Antibody Fv design against a Rubrobacter PaaI family thioesterase

Target, the Rubrobacter PaaI family thioesterase: MAQEYRTYSPAYCFGCGAENPIGLHLDIEFEEGGVARALFTPQRPHSGYPNMVHGGIVATLLDEVLAQAVYNEREGAVTAKMETTFRRPLEPGETVEVRGWVESIRGRRIVSRGEIRRAEDGALIAEARGVFMSLRGGDTPGQG

Starting Fv: VH: QVQLQQSGTELKKPGASVKISCKATGYTDTSQGTEWIKQRPGHGLEWIGEIIMSNGKTNYNENFKGKATFTANTSSNTVYMQLSSLTSEDSAVYYCARDGKYSPAGYWGQGTLVTVSA VL: DIVMTQSQKFMSTSVGDRVSVTCKASQNIDDELAWYQEKPGQSPKTLIYSASNRFSGVPDRFTGSASGTDFTLTITNVQSEDLAEYFCQQDDRLPVTFGGGTKLEIK

In silico complex, binder last:
Amino acid sequence: MAQEYRTYSPAYCFGCGAENPIGLHLDIEFEEGGVARALFTPQRPHSGYPNMVHGGIVATLLDEVLAQAVYNEREGAVTAKMETTFRRPLEPGETVEVRGWVESIRGRRIVSRGEIRRAEDGALIAEARGVFMSLRGGDTPGQG
Amino acid sequence: QVQLQQSGTELKKPGASVKISCKATGYTDTSQGTEWIKQRPGHGLEWIGEIIMSNGKTNYNENFKGKATFTANTSSNTVYMQLSSLTSEDSAVYYCARDGKYSPAGYWGQGTLVTVSA
Amino acid sequence: DIVMTQSQKFMSTSVGDRVSVTCKASQNIDDELAWYQEKPGQSPKTLIYSASNRFSGVPDRFTGSASGTDFTLTITNVQSEDLAEYFCQQDDRLPVTFGGGTKLEIK
Repeated sequence: MAQEYRTYSPAYCFGCGAENPIGLHLDIEFEEGGVARALFTPQRPHSGYPNMVHGGIVATLLDEVLAQAVYNEREGAVTAKMETTFRRPLEPGETVEVRGWVESIRGRRIVSRGEIRRAEDGALIAEARGVFMSLRGGDTPGQG
Repeated sequence: QVQLQQSGTELKKPGASVKISCKATGYTDTSQGTEWIKQRPGHGLEWIGEIIMSNGKTNYNENFKGKATFTANTSSNTVYMQLSSLTSEDSAVYYCARDGKYSPAGYWGQGTLVTVSA
Repeated sequence: DIVMTQSQKFMSTSVGDRVSVTCKASQNIDDELAWYQEKPGQSPKTLIYSASNRFSGVPDRFTGSASGTDFTLTITNVQSEDLAEYFCQQDDRLPVTFGGGTKLEIK
């Protein structure tokens, strides 16, 4: 039987929450091996400089898929550190594929990696490495 | 008390393979990793890689890809490392180490000496 | 790969002394550093994890500390049973890497 993966999506999560009126509303799907994946087409409200998606939005897309991949390995983990590398600018209207996966787990420490690639040509837009820590007792889902 | 028991000393000829076992007893969280480490005199300690028994996830040091292969038997709480195409450079003591809930490599096996000679 | 450097391969000390074993990482590894003790004829044992936390059963005379990429294992009130080789190890990034070791001799 294939492993069942699930998304943790608090209603007001900025990344994937269905009820957040200013959220990104990412629709996270899982591939084999627990890889979190979403397609996203940024719009004008996601802009930084004219005709350029804000780096914070790019970072949020990465944080979300990194956290979703971690959730399926360790519930209740929170982001301790995220390193983001921006490779190419992204324009509103350009659809991207966002992917995240767990690289390693050591004790409470989980390292995940992620990439954003332009759907049209596969060009690497940005990538990230995140360090997540499992909460000790009293775990609170969605803190990541 | 967590204890790791490794299989015994191996004497092999070049070109052969060897499979080393590492069995954990006591309280052990199978969702934590088991690491494999090589020790040769004058070369210090070298990380070979790791496996998480509960989900089969592996990471290999690039220097050992194609040389080492990890497998596990969850029901017996045993992890295995196979070394293929042995050469004299593979002669070493090999350790397994189990990560703890809060610490990496908290528990170490007793080591397995592998000697490769013509 | 992150290189872990233990610049002193050998150190000699006396019972009751204070000794410091040093380890330098080639880049920032946060606090993702462990110390191991390998006594003659025995497998390594974990002393310190996360740079400064003692593993269960480790005497409080063993202390880990960090400053930037410089890490120190300090042994106070050295005992004859502390005769061993001491290794540092980072696991911030794969592959996991070890320092070359420091052999502590007790006079």

Binder residues are marked HC (heavy chain) or LC (light chain), and unmarked residues belong to the target. Numbering is sequential along each chain and follows no antibody scheme. All structures and binding effects here are computed, and nothing is measured.

The site is a group of strands and loops rich in arginine. In the starting model, R106 forms salt bridges with HC E35 and HC E50, and R109 with LC E32 and LC D92. Between these arginines, G107 meets HC Q32 and R108 meets CDR-H3. The heavy chain also reaches E73, R74 and the strand around E103, while the light chain pairs with K81, E83 and R129. Each step is built on the best design so far, the current lead, and compared with it.

1. HC K101V with LC D92Q is predicted to bind far more weakly than the starting design, which remains the lead. HC K101 makes a backbone-to-backbone hydrogen bond with R108, and LC D92 forms salt bridges and hydrogen bonds with R109 and R129. The variant cannot be placed reliably on the target, so its contacts are unknown. Glutamine removes the charge that suits those arginines, and a branched valine may distort CDR-H3, but either change could be responsible.

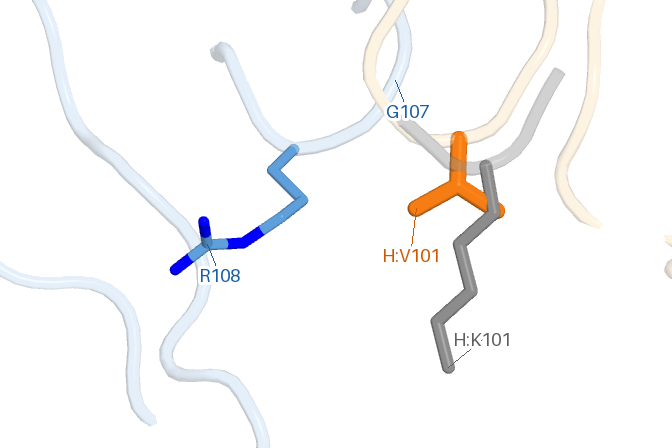
HC K101V laid onto the starting pose beside G107 and R108, with the old side chain gray, the new one orange and target residues blue. Here and below, any dashes link polar atoms that lie close in one sampled model; the discussion ignores those that don't recur across predictions.

2. With HC D99S, the Fv is predicted to bind more tightly and becomes the current lead. The aspartate in CDR-H3 only grazes I105 and R106, whereas serine rests against R106. Elsewhere, HC G33 gains a backbone hydrogen bond with I105, HC I52 reaches S104, and R74 trades a backbone hydrogen bond with HC S31 for a salt bridge with HC D29. The removed acid has no salt bridge to the target to lose, and a smaller side chain may let the heavy chain settle closer.

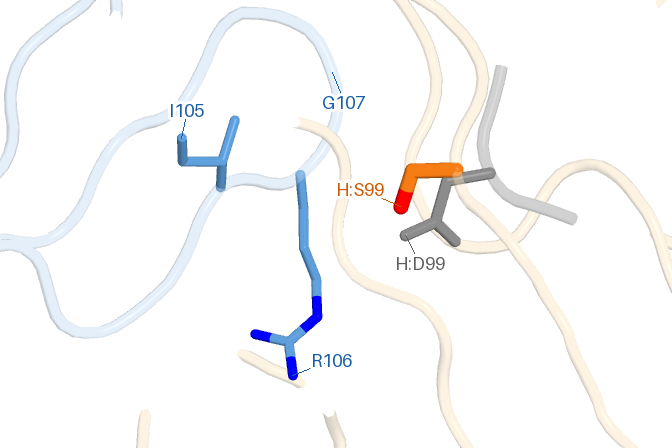
HC D99S with target I105, R106 and G107.

3. This step combines HC I52A and HC K57R in CDR-H2, and the result is predicted to bind more tightly. Both changes are kept. Alanine gives up the isoleucine's packing against S104 and I105. Where lysine only skims W101, V102 and E103, arginine lies along V102 and E103, hydrogen-bonds to the E103 backbone and forms a salt bridge with E73. Its broad guanidinium group can serve several partners at once, which plausibly explains the gain, although neither change is tested alone.

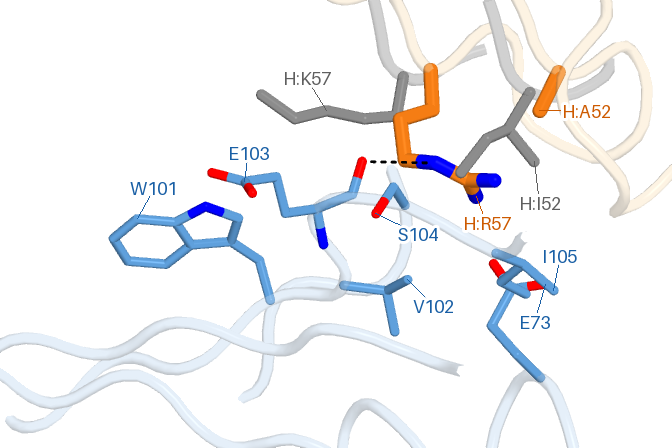
HC K57R and HC I52A with target E73 and residues W101 to I105.

4. A variant carrying HC K101R and LC R93M is predicted to bind much more weakly and is dropped. In the current lead, HC K101 has only marginal contact with G107, R108 and G137. LC R93 forms a salt bridge with E83 and lies against R129 despite their like charges. Methionine cannot keep that bridge, which is one possible cause. The variant has no dependable pose, however, and the heavy-chain change may also contribute.

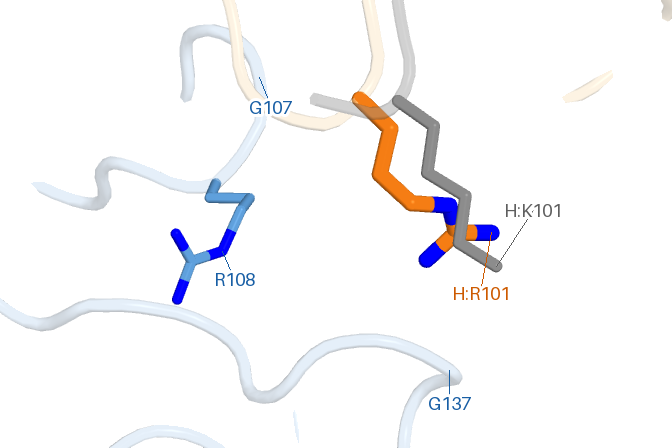
HC K101R laid onto the earlier design's pose, near target G107, R108 and G137.

5. After HC Y102D and HC P104Q, both in CDR-H3, the design is predicted to bind more tightly and takes over as lead. The tyrosine packs against R108 and R136, while aspartate keeps only R108. The proline hardly reaches R106, while glutamine settles against R109. HC Q32 loses its packing with G107. An acid may suit these basic surroundings even without a salt bridge, and replacing proline may free the loop, but the two effects cannot be separated.

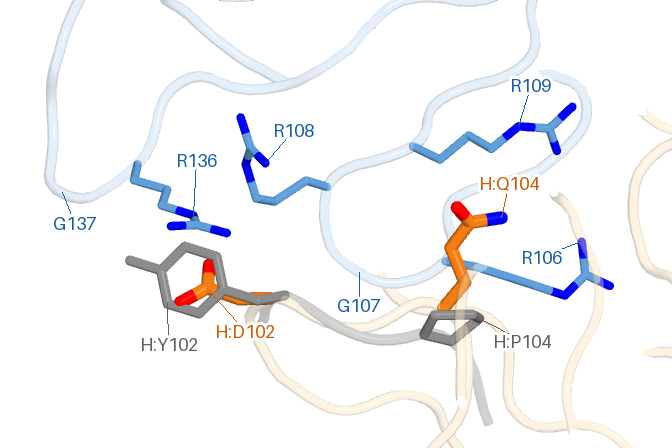
HC Y102D and HC P104Q with target R106 to R109, R136 and G137.

6. HC M53L plus HC T58A leaves predicted binding about the same, so the current lead stands. Neither CDR-H2 position holds a lasting contact with the target before or after the change, which fits the neutral result.

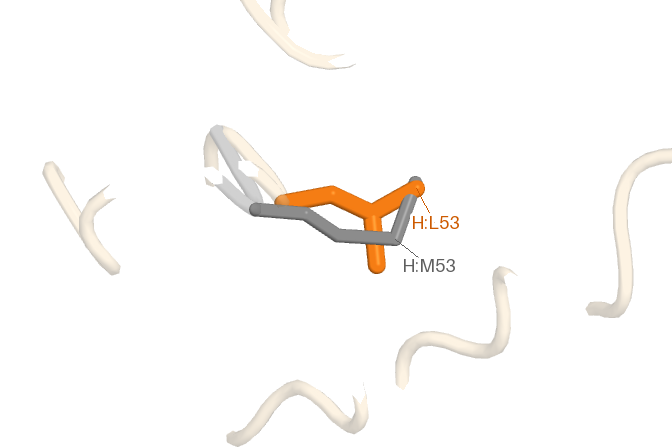
HC M53L, with no target residue close enough to be drawn.

7. The HC N55H variant is predicted to bind about as tightly as the current lead and is not adopted. The asparagine in CDR-H2 hydrogen-bonds to E73. Histidine keeps that bond, adds one to N72 and packs against Y5, G33 and E73, while HC S54 also bonds to E73. The contacts do not explain why this richer network brings no gain.

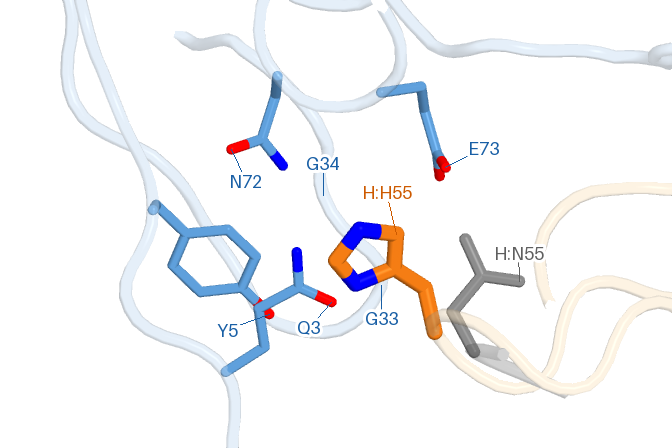
HC N55H with target Y5, G33, N72 and E73.

8. With HC S103W and HC Q104I in CDR-H3, the Fv is predicted to bind more weakly, and neither change is kept. The serine's backbone hydrogen bond with G107 disappears. Tryptophan takes over the glutamine's packing against R109, and isoleucine finds no steady partner. HC D102 also loses R108, and LC D92 loses its salt bridge with R129. Together, the hydrophobic replacements seem to shift the loop at the expense of polar contacts on both chains.

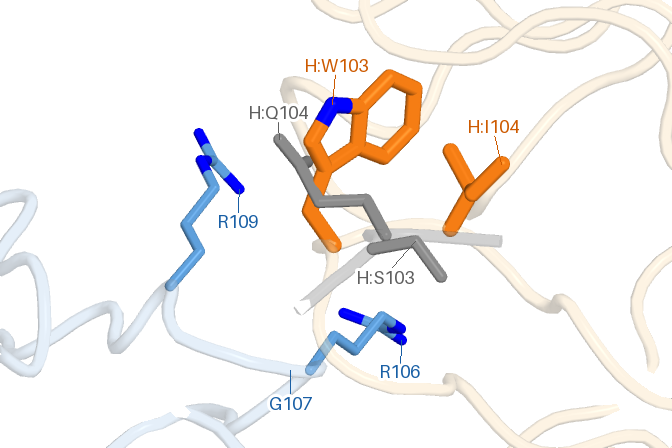
HC S103W and HC Q104I beside target R106, G107 and R109, with the old binder laid onto the new pose.

9. Pairing HC Q32W with LC L94R gives a design predicted to bind far more weakly, and it is discarded. In CDR-H1, tryptophan loses the glutamine's hydrogen bond to the G107 backbone and touches G138 instead. In CDR-L3, arginine gives up the leucine's packing against E103, hydrogen-bonds to S104 and brings positive charge near R106. HC S99 gains a bond to the G107 backbone, but HC R57 loses its bond to the E103 backbone. Repulsion and added bulk are both plausible causes.

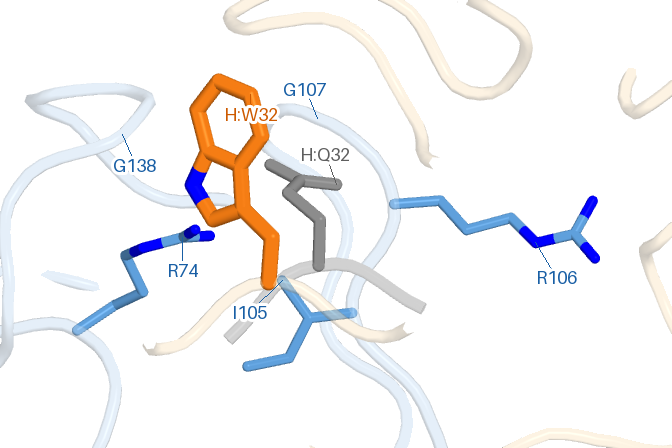
HC Q32W with target R74, I105 to G107, and G138.

10. HC T58A alone makes no appreciable difference to predicted binding, and the current lead is retained. Neither threonine nor alanine engages the target. This agrees with step 6 and suggests that the side chain matters little to the interface.

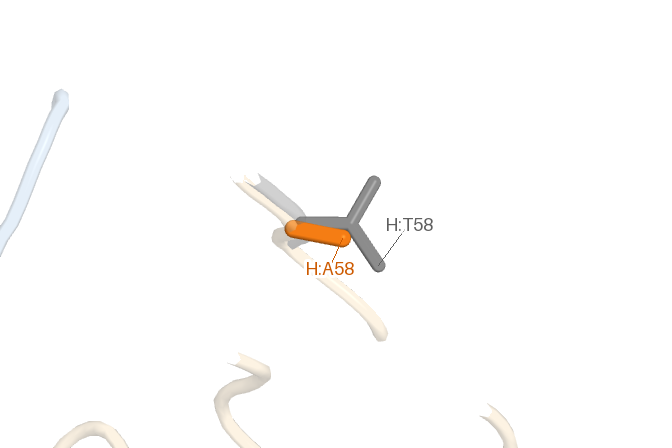
HC T58A, with no target residue within drawing distance.

11. The design with HC M53L and HC G106K is predicted to bind more tightly, and both changes carry forward. HC position 53 still makes no steady contact. In CDR-H3, a glycine with no lasting target contact becomes a lysine close to R106, a pairing that would normally repel. Meanwhile, HC E35 gains packing against R106, HC Q32 regains it against G107, and HC D102 loses it against R108. The direct contacts do not explain the improvement, which may come from a small repositioning of the loops. The neutral result in step 6 points toward the lysine, but it is never tested alone.

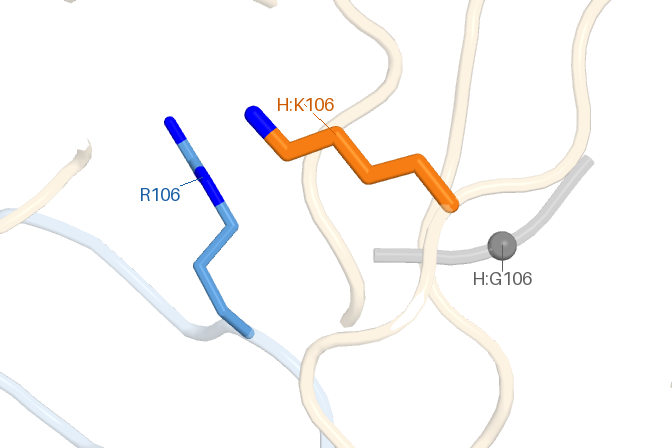
HC G106K beside target R106.

12. For HC K101H, predicted binding is essentially level with the current lead, which stays in place. Lysine only brushes G107 and R108, and histidine rests against G138. Lysine is therefore not essential here. That hints that the light-chain changes matter in steps 1 and 4, although valine and arginine need not behave like histidine.

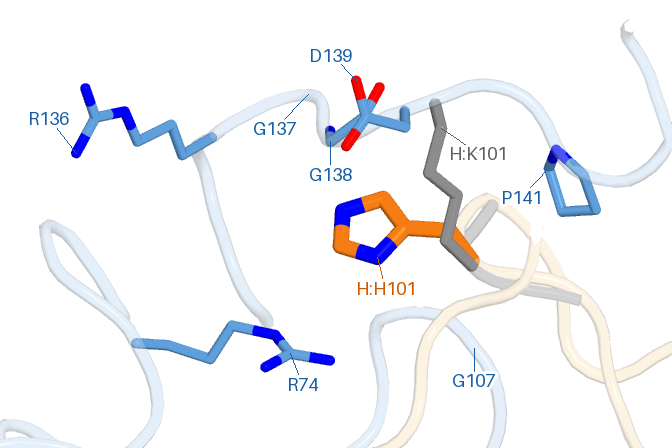
HC K101H with target R74, G107 and R136 to D139.

13. HC Q32M is predicted to bind about equally well and is not carried forward. Glutamine touches G107 and hydrogen-bonds to its backbone. Methionine loses the bond but lies along I105, R106 and G107. Broader packing by a flexible side chain may make up for the polar contact, whereas the tryptophan of step 9 provides neither along this stretch.

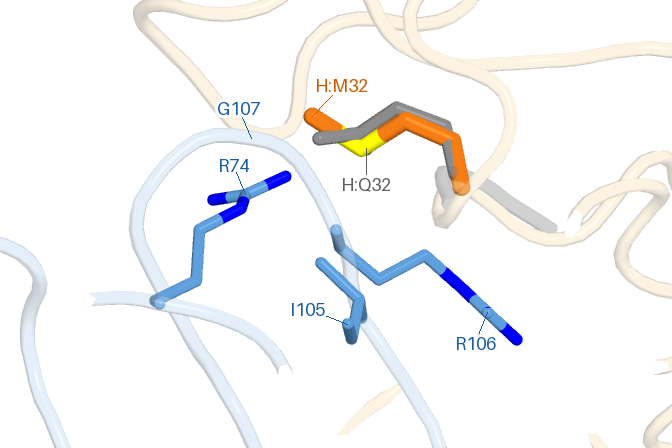
HC Q32M with target R74, I105, R106 and G107.

14. When HC E35R is combined with LC N28F, the Fv is predicted to bind more weakly, so the current lead holds. HC E35 in CDR-H1 packs against R106 and forms a salt bridge with it, and arginine replaces this with a like-charge approach. LC N28 in CDR-L1 scarcely meets K81, and phenylalanine has no steady contact. New packing of HC Q32 against I105 and R106 does not compensate. The charge reversal is the likelier cause, though it is not isolated.

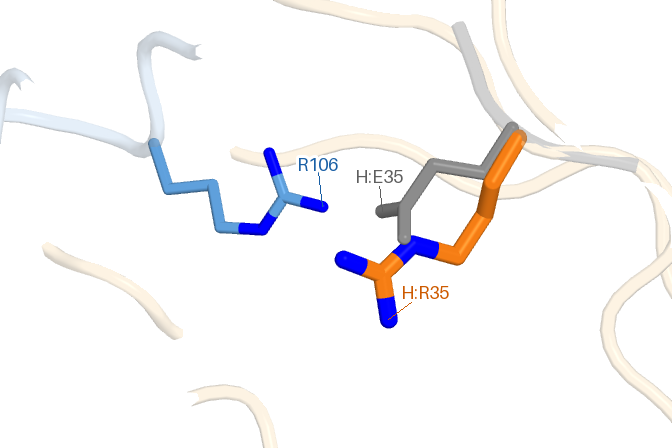
HC E35R beside target R106.

The best design overall is the lead from step 11. It has a confidently modelled interface and is predicted to bind far more tightly than the start. It carries HC I52A, HC M53L, HC K57R, HC D99S, HC Y102D, HC P104Q and HC G106K, with the light chain unchanged.

Final Fv: VH: QVQLQQSGTELKKPGASVKISCKATGYTDTSQGTEWIKQRPGHGLEWIGEIALSNGRTNYNENFKGKATFTANTSSNTVYMQLSSLTSEDSAVYYCARSGKDSQAKYWGQGTLVTVSA VL: DIVMTQSQKFMSTSVGDRVSVTCKASQNIDDELAWYQEKPGQSPKTLIYSASNRFSGVPDRFTGSASGTDFTLTITNVQSEDLAEYFCQQDDRLPVTFGGGTKLEIK

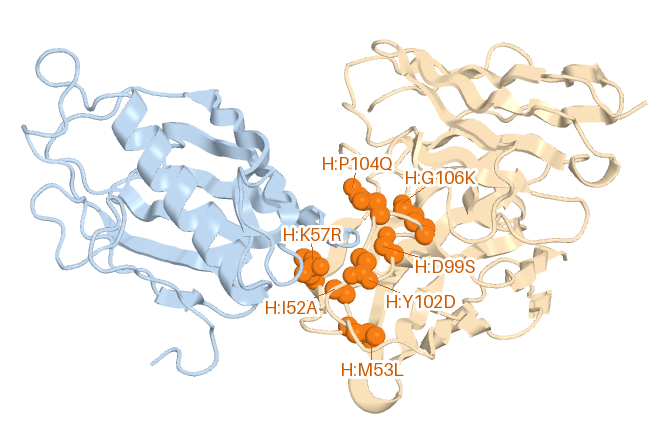
The final complex, with the target pale blue, the binder pale orange and side chains that differ from the start as orange spheres.

The predictions favor a binder that meets this target's basic residues with well-placed acids. HC E35, HC E50 and LC D91 hold R106, while LC E32 and LC D92 hold R109, the latter also reaching R129. HC D29 pairs with R74 and LC D30 with K81. Where the target offers an acid, arginine fits: HC R57 at E73 and LC R93 at E83.

In CDR-H3, the favored set is a small HC S99 against R106, a polar HC Q104 against R106 and R109, and HC D102 beside R136. HC K106 belongs to that set despite its charge, so charge matching alone is an incomplete guide. HC position 32 accepts flexible glutamine or methionine, and the changes tried at HC positions 55 and 58 make little difference.

The predictions disfavor designs that remove the salt bridges of HC E35, LC D92 or LC R93, put tryptophan at HC position 32 or 103, or replace LC L94 with arginine. Each of these cautions comes from a paired change, so the individual costs remain uncertain.